Substitutions in a nanobody against an AlpA family regulator

The target is an AlpA family transcriptional regulator from Pelomonas saccharophila.

Target sequence: MARLLRIESVLAQTGQARTTHYECVAAGTMTSPIKIGPRASAWPDDEVDAIVKARIGGATDDDLRRLVTRLHAERKALAAQREASHAA

Starting nanobody, numbered sequentially along its chain: EVQLVESGGGLVQAGGFLRLSCELRGSTVSDYDVAWFRQAPGKEREFVAGMDSDGFSLEFVKGRFTISRDNAKSTVYLQMSSLKPEDTAIYFCARADANDFYVRAEDFDYWGRGTQVTVSS

Folding the sequences together gives this model.
Amino acid sequence: MARLLRIESVLAQTGQARTTHYECVAAGTMTSPIKIGPRASAWPDDEVDAIVKARIGGATDDDLRRLVTRLHAERKALAAQREASHAA
Amino acid sequence: EVQLVESGGGLVQAGGFLRLSCELRGSTVSDYDVAWFRQAPGKEREFVAGMDSDGFSLEFVKGRFTISRDNAKSTVYLQMSSLKPEDTAIYFCARADANDFYVRAEDFDYWGRGTQVTVSS
Repeated sequence: MARLLRIESVLAQTGQARTTHYECVAAGTMTSPIKIGPRASAWPDDEVDAIVKARIGGATDDDLRRLVTRLHAERKALAAQREASHAA
Repeated sequence: EVQLVESGGGLVQAGGFLRLSCELRGSTVSDYDVAWFRQAPGKEREFVAGMDSDGFSLEFVKGRFTISRDNAKSTVYLQMSSLKPEDTAIYFCARADANDFYVRAEDFDYWGRGTQVTVSS
């Protein structure tokens, strides 16, 4: 993951209104944000890009839900690698 | 200690209206993200409306439900109009630490016990 994007940058990339973006998060067709501070959330740029590319390729809502499930699983894999590094 | 107390539910005829209230005891409502969820029998709890600490809000029942708050009373409201039998559910108030915005049930830390809304045809 290269960058964490704030909501304004995410909307610029997806072309969606803010309300539509949060509807997608609730429906599972966009990933959940990561907290980056007490009043701030962000989305990994790779995840936003993957979702945009899937839509360009004609993905259905079911396709997007599967993609989001996979992207969330990749986040857990990153956490597991960090824990394994500490167990040296 | 934090308590969320919902009120205003009840039985209403289709086409009617209700206003639900949620008092955030022990808290200042303007410091938190708040939301209403509902759960009909046999269904998953679903997002109805939410408001962040900066006043951005989103209502999923478009044109019929409106979320608002009264900071002086530490109270969140759900104004429900044009009620339909499919709106029958237990309605829950929820609170989370302030962030940009939340729409998923797992993002909320504190929940009320819920208030029943029943819409008869």

All structures and outcomes described here are computed predictions, and none has been measured.

Round 1 makes N99G and F101M in the nanobody's CDR3, where N99 hydrogen-bonds to target A40 and S41 and F101 rests against target Y22. Computed binding goes up, and this design becomes the running best. M101 keeps the Y22 contact. G99 makes little contact, but its neighbors A98 and Y102 gain hydrogen bonds to target K35 and S41, respectively, so the loop may settle more comfortably.

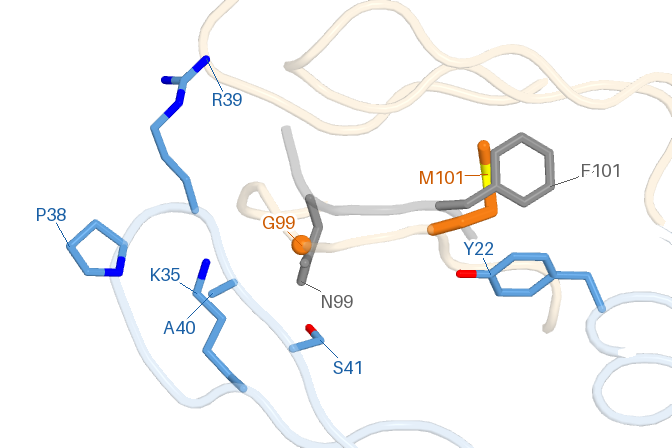
N99G and F101M near target Y22, K35 and S41, with old side chains gray, new ones orange and target residues blue. Only one of the repeated predictions is pictured each time, with dashes for its possible hydrogen bonds; only those that persist from model to model count as bonds in the text.

Round 2 pairs D31E in CDR1 with D100G. D31 grazes target R39, and D100 forms a salt bridge with target R6. The score is essentially unchanged, so the running best stays. E31 remains peripheral, and new hydrogen bonds from the binder's G99 backbone to target S41 may offset the lost bridge.

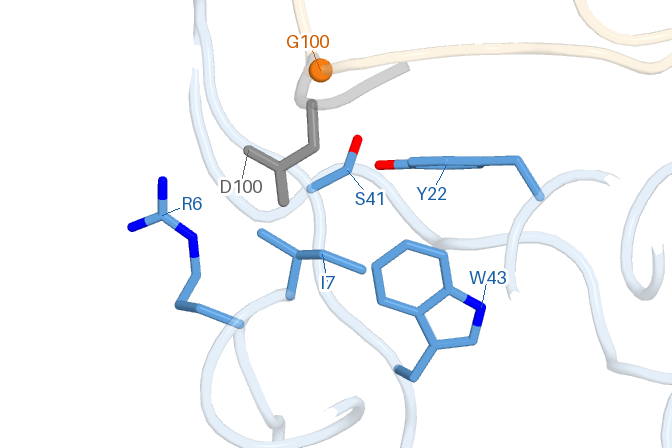
D100G near target R6, S41 and W43.

Round 3 tries L58H in CDR2 with D100S. L58 lies against target T19 and Y22, while D100 pairs with target R6. The predicted loss is large. No reliable bound arrangement emerges, so contacts cannot explain it.

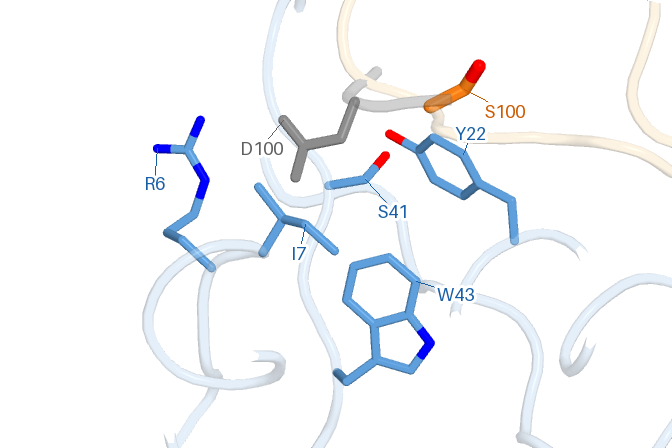
D100S near target R6, S41 and W43.

Round 4 makes A98T and M101I. A98 touches target R39 and hydrogen-bonds through its backbone to target K35, while M101 meets target Y22. The variant is inferior by the score. T98 contacts K35 and I101 contacts Y22, but binder S53 and Y102 lose hydrogen bonds and D100 changes partners. The branched side chains may shift the loop.

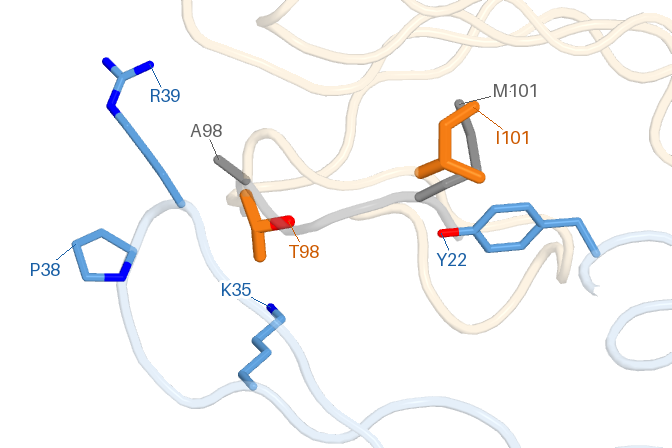
A98T and M101I near target Y22, K35 and R39.

In round 5, F56N and M101V replace residues touching target R18 and Y22, respectively. Computed binding holds about level, and neither substitution is kept. Both side chains largely withdraw, but new hydrogen bonds, from the binder's S57 backbone to R18 and from D100 to target S41, may compensate.

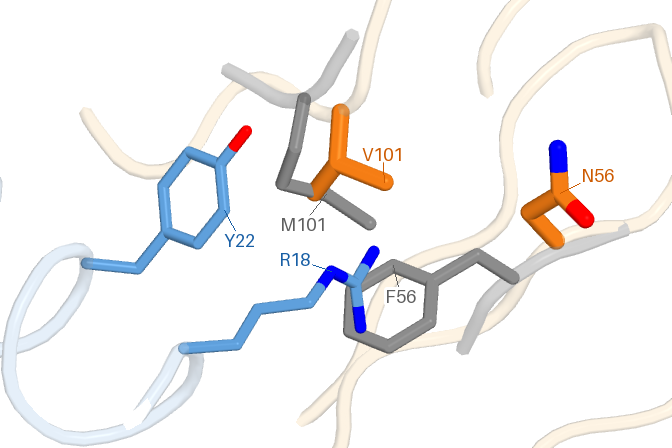
F56N and M101V near target R18 and Y22.

Round 6 introduces D97F and D100N, where D97 skims target K35 and D100 bridges to target R6. The pair is predicted to impair binding. F97 makes little contact, and N100 lies against target S41 and W43. Binder A98 loses its hold on target K35 and R39, which may contribute.

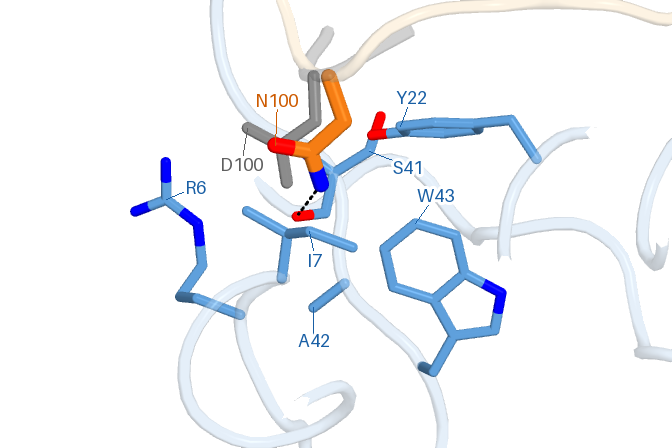
D100N near target R6, S41 and W43.

Round 7 combines A98S and G99N. A98 contacts target K35 and R39, while G99 only brushes that region. Computed binding goes down. S98 scarcely reaches K35, and N99 leans on R39, which loses its hydrogen bond to binder S53. Contacts gained elsewhere apparently do not make up the difference.

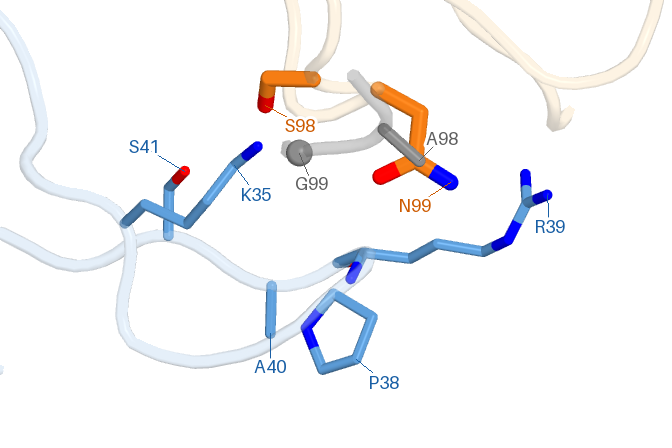
A98S and G99N near target K35, R39 and S41.

Round 8 tests L58F and D107L. L58 sits on target T19 and Y22, and D107 hardly reaches target S32. The design is far inferior by the score. Yet F58 adds target E23 to its partners and L107 meets target P33, so the contacts leave this result unexplained.

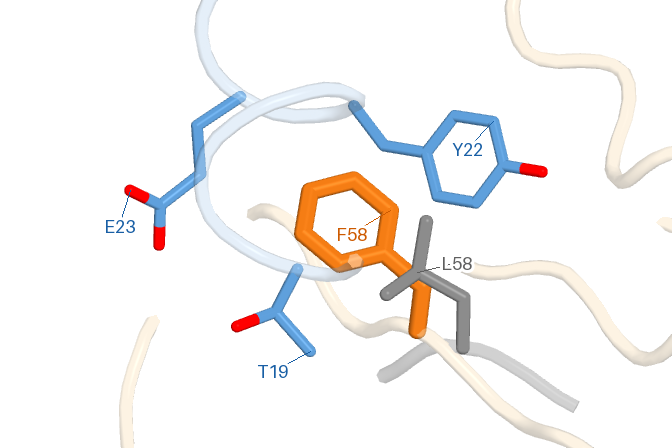
L58F near target T19, Y22 and E23.

Round 9 makes G99P and M101R, replacing the glycine near target R39 and the methionine on target Y22. Computed binding falls sharply. P99 engages target R39, A40 and S41, while R101 leaves Y22 for the backbone of target P33. Binder A98 and D100 lose contacts, suggesting that a stiffer, more positive loop fits poorly.

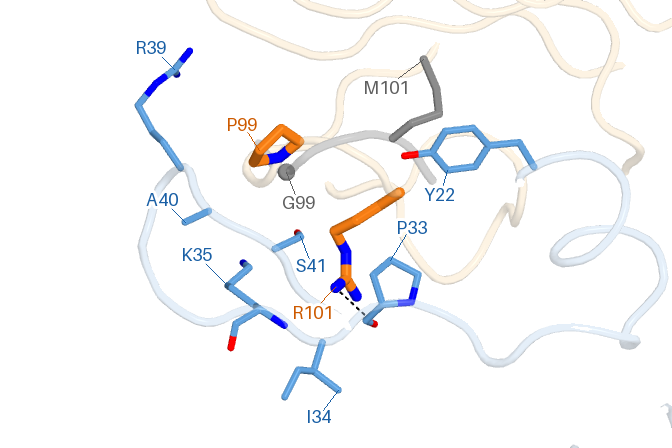
G99P and M101R near target Y22, P33 and R39.

Round 10 brings together D31E and A98I. D31 grazes target R39, and A98 contacts target K35 and R39. A large predicted gain makes this the running best. E31 stays peripheral, while I98 packs against K35, plausibly along the lysine's nonpolar stem. The backbones of binder D97 and G99 now hydrogen-bond to target K35 and P38, respectively, and binder K62 regains a salt bridge with target E23. A better-seated CDR3 seems to outweigh losing the bridge to target R6.

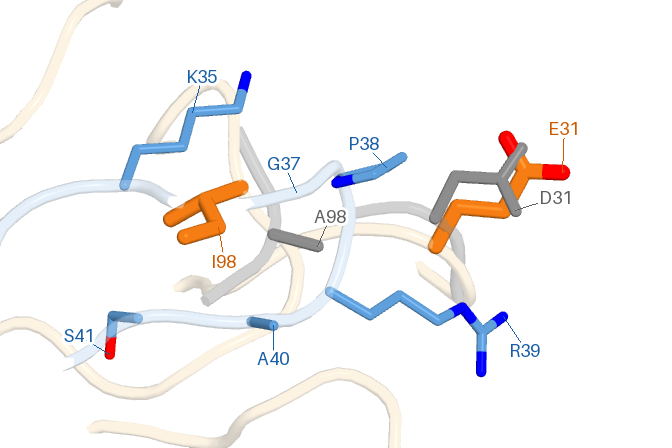
A98I and D31E with target K35, P38 and R39.

Round 11 tries I98S and M101F, at positions resting on target K35 and Y22. These are predicted to impair binding severely. F101 still meets Y22 and S98 hydrogen-bonds to the backbone of target P38, but K35 loses its contacts with binder positions 97 and 98, a likely cost.

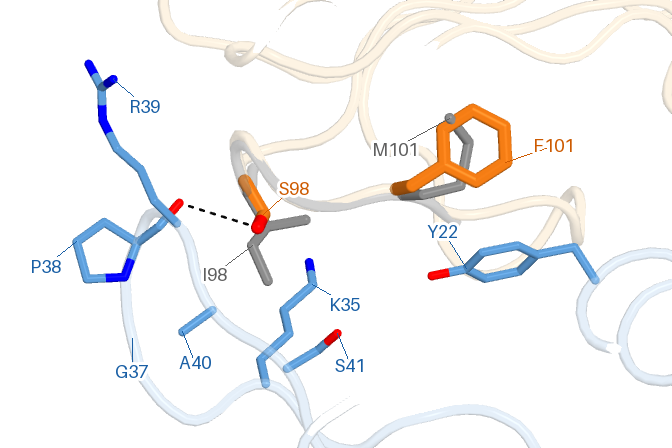
I98S and M101F near target Y22, K35 and P38.

Round 12 makes F56W and L58I in CDR2, where F56 touches target R18 and L58 touches target T19 and Y22. Computed binding goes down steeply. W56 reaches Y22 as I58 leaves it. Binder residues 97 to 99 also lose their contacts with target K35 and P38, so reshaping one loop may unseat another.

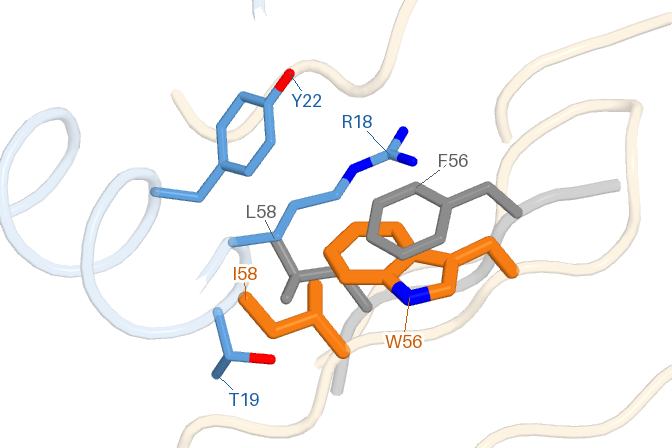
F56W and L58I near target R18, T19 and Y22.

Round 13 introduces D54T and Y102R. D54 forms a salt bridge with target R39, and Y102 lies on target P33. The variant is superior by the score and becomes the running best. T54 has no stable partner, while R102 keeps P33 and hydrogen-bonds to target S41. Arginine's long stem and polar tip may suit this spot, though the effects of the two substitutions cannot be separated.

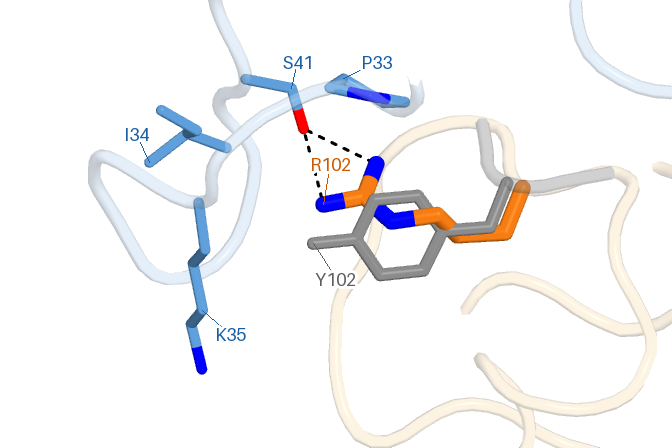
Y102R near target P33, K35 and S41.

In round 14, I98N and M101F alter the side chains on target K35 and Y22. A large predicted loss follows. Both contacts persist, so they offer no direct explanation, although a polar amide may cover the lysine stem less well than isoleucine, and a rigid ring may adapt less well than methionine.

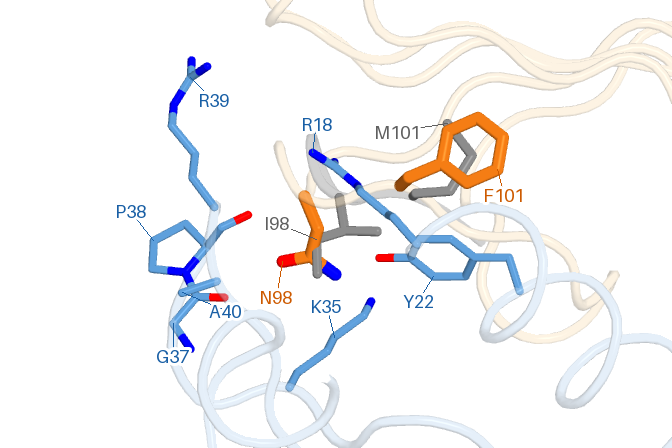
I98N and M101F near target Y22 and K35.

Round 15 makes S53Q and R104Q. S53 touches target R39, and R104 hydrogen-bonds to the backbone of target V25 and A26. Computed binding declines. Q53 bonds to R39, and Q104 keeps V25 but trades A26 for target S32. Binder F56, K62 and I98 each lose a contact, suggesting a wider shift.

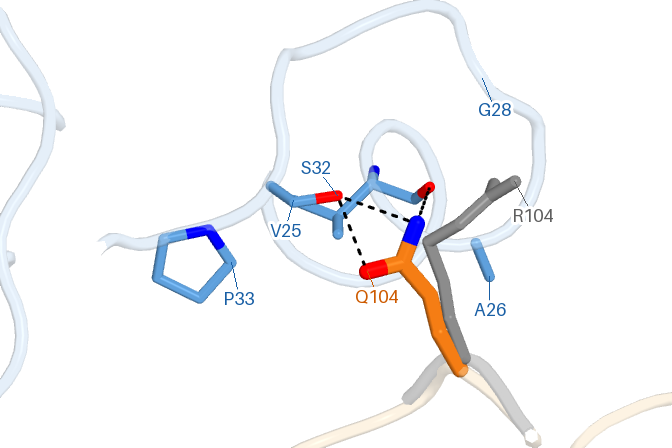
R104Q near target V25, A26 and S32.

Round 16 tests D97S and R102W. The D97 backbone bonds to target K35, and R102 engages target P33 and S41. The result is much inferior by the score. S97 only skims K35, and W102 keeps P33 without the S41 bond. Binder I98 and G99 lose their previous partners too, so the loop is probably displaced.

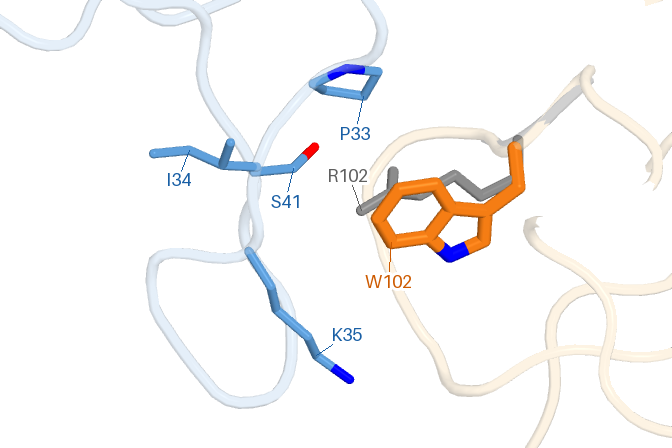
R102W near target P33, K35 and S41.

Round 17 applies M101F and R102Y, where M101 meets target Y22 and R102 spans target P33 and S41. The predicted loss is large. F101 stays on Y22, and Y102 touches P33, S41 and target K35 but forms no hydrogen bond. Two adjacent rings may fit less well than two flexible chains.

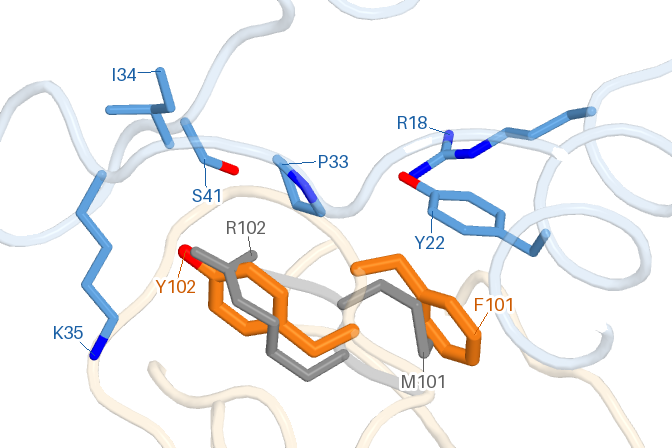
M101F and R102Y near target Y22, P33 and S41.

Round 18 combines I98S and R104L. I98 rests on target K35, and R104 bonds to the backbone of target V25 and A26. Computed binding goes down. S98 scarcely meets K35, and L104 touches V25 and A26 with a side chain that cannot donate hydrogen bonds. Either change could be responsible.

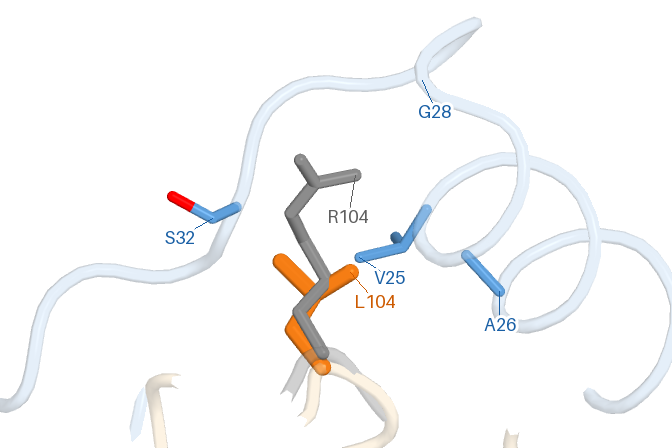
R104L near target V25, A26 and S32.

The best design overall comes from round 13. It carries D31E, D54T, A98I, N99G, F101M and Y102R, and is far superior to the start by the score.

Final sequence: EVQLVESGGGLVQAGGFLRLSCELRGSTVSEYDVAWFRQAPGKEREFVAGMDSTGFSLEFVKGRFTISRDNAKSTVYLQMSSLKPEDTAIYFCARADIGDMRVRAEDFDYWGRGTQVTVSS

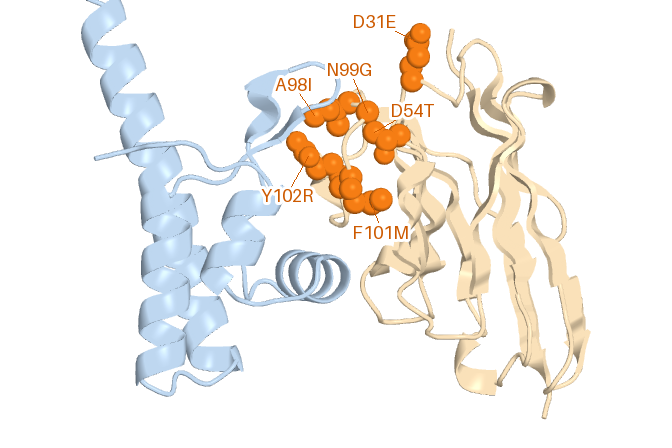
The final complex, with the target pale blue, the binder pale orange and side chains that differ from the start as orange spheres.

Against the target's strand and loop region from P33 to S41, the predictions favor a closely seated CDR3: nonpolar isoleucine at 98 on target K35, glycine at 99, backbone hydrogen bonds from 97 and 99, and arginine at 102 reaching target P33 and S41. Against the target helix around Y22, they favor a hydrophobic surface of binder F56, L58, F60, M101 and V103. At its edges, binder K62 pairs with target E23, and binder R104 donates hydrogen bonds to the target backbone.

Salt bridges from binder positions 54 and 100 appear dispensable. The predictions disfavor designs with polar residues at 98, phenylalanine at 101, rings in place of R102, or replacements for L58, G99 or R104. Because every substitution is tested with a partner, these preferences remain inferences, and added contacts alone do not ensure a predicted gain.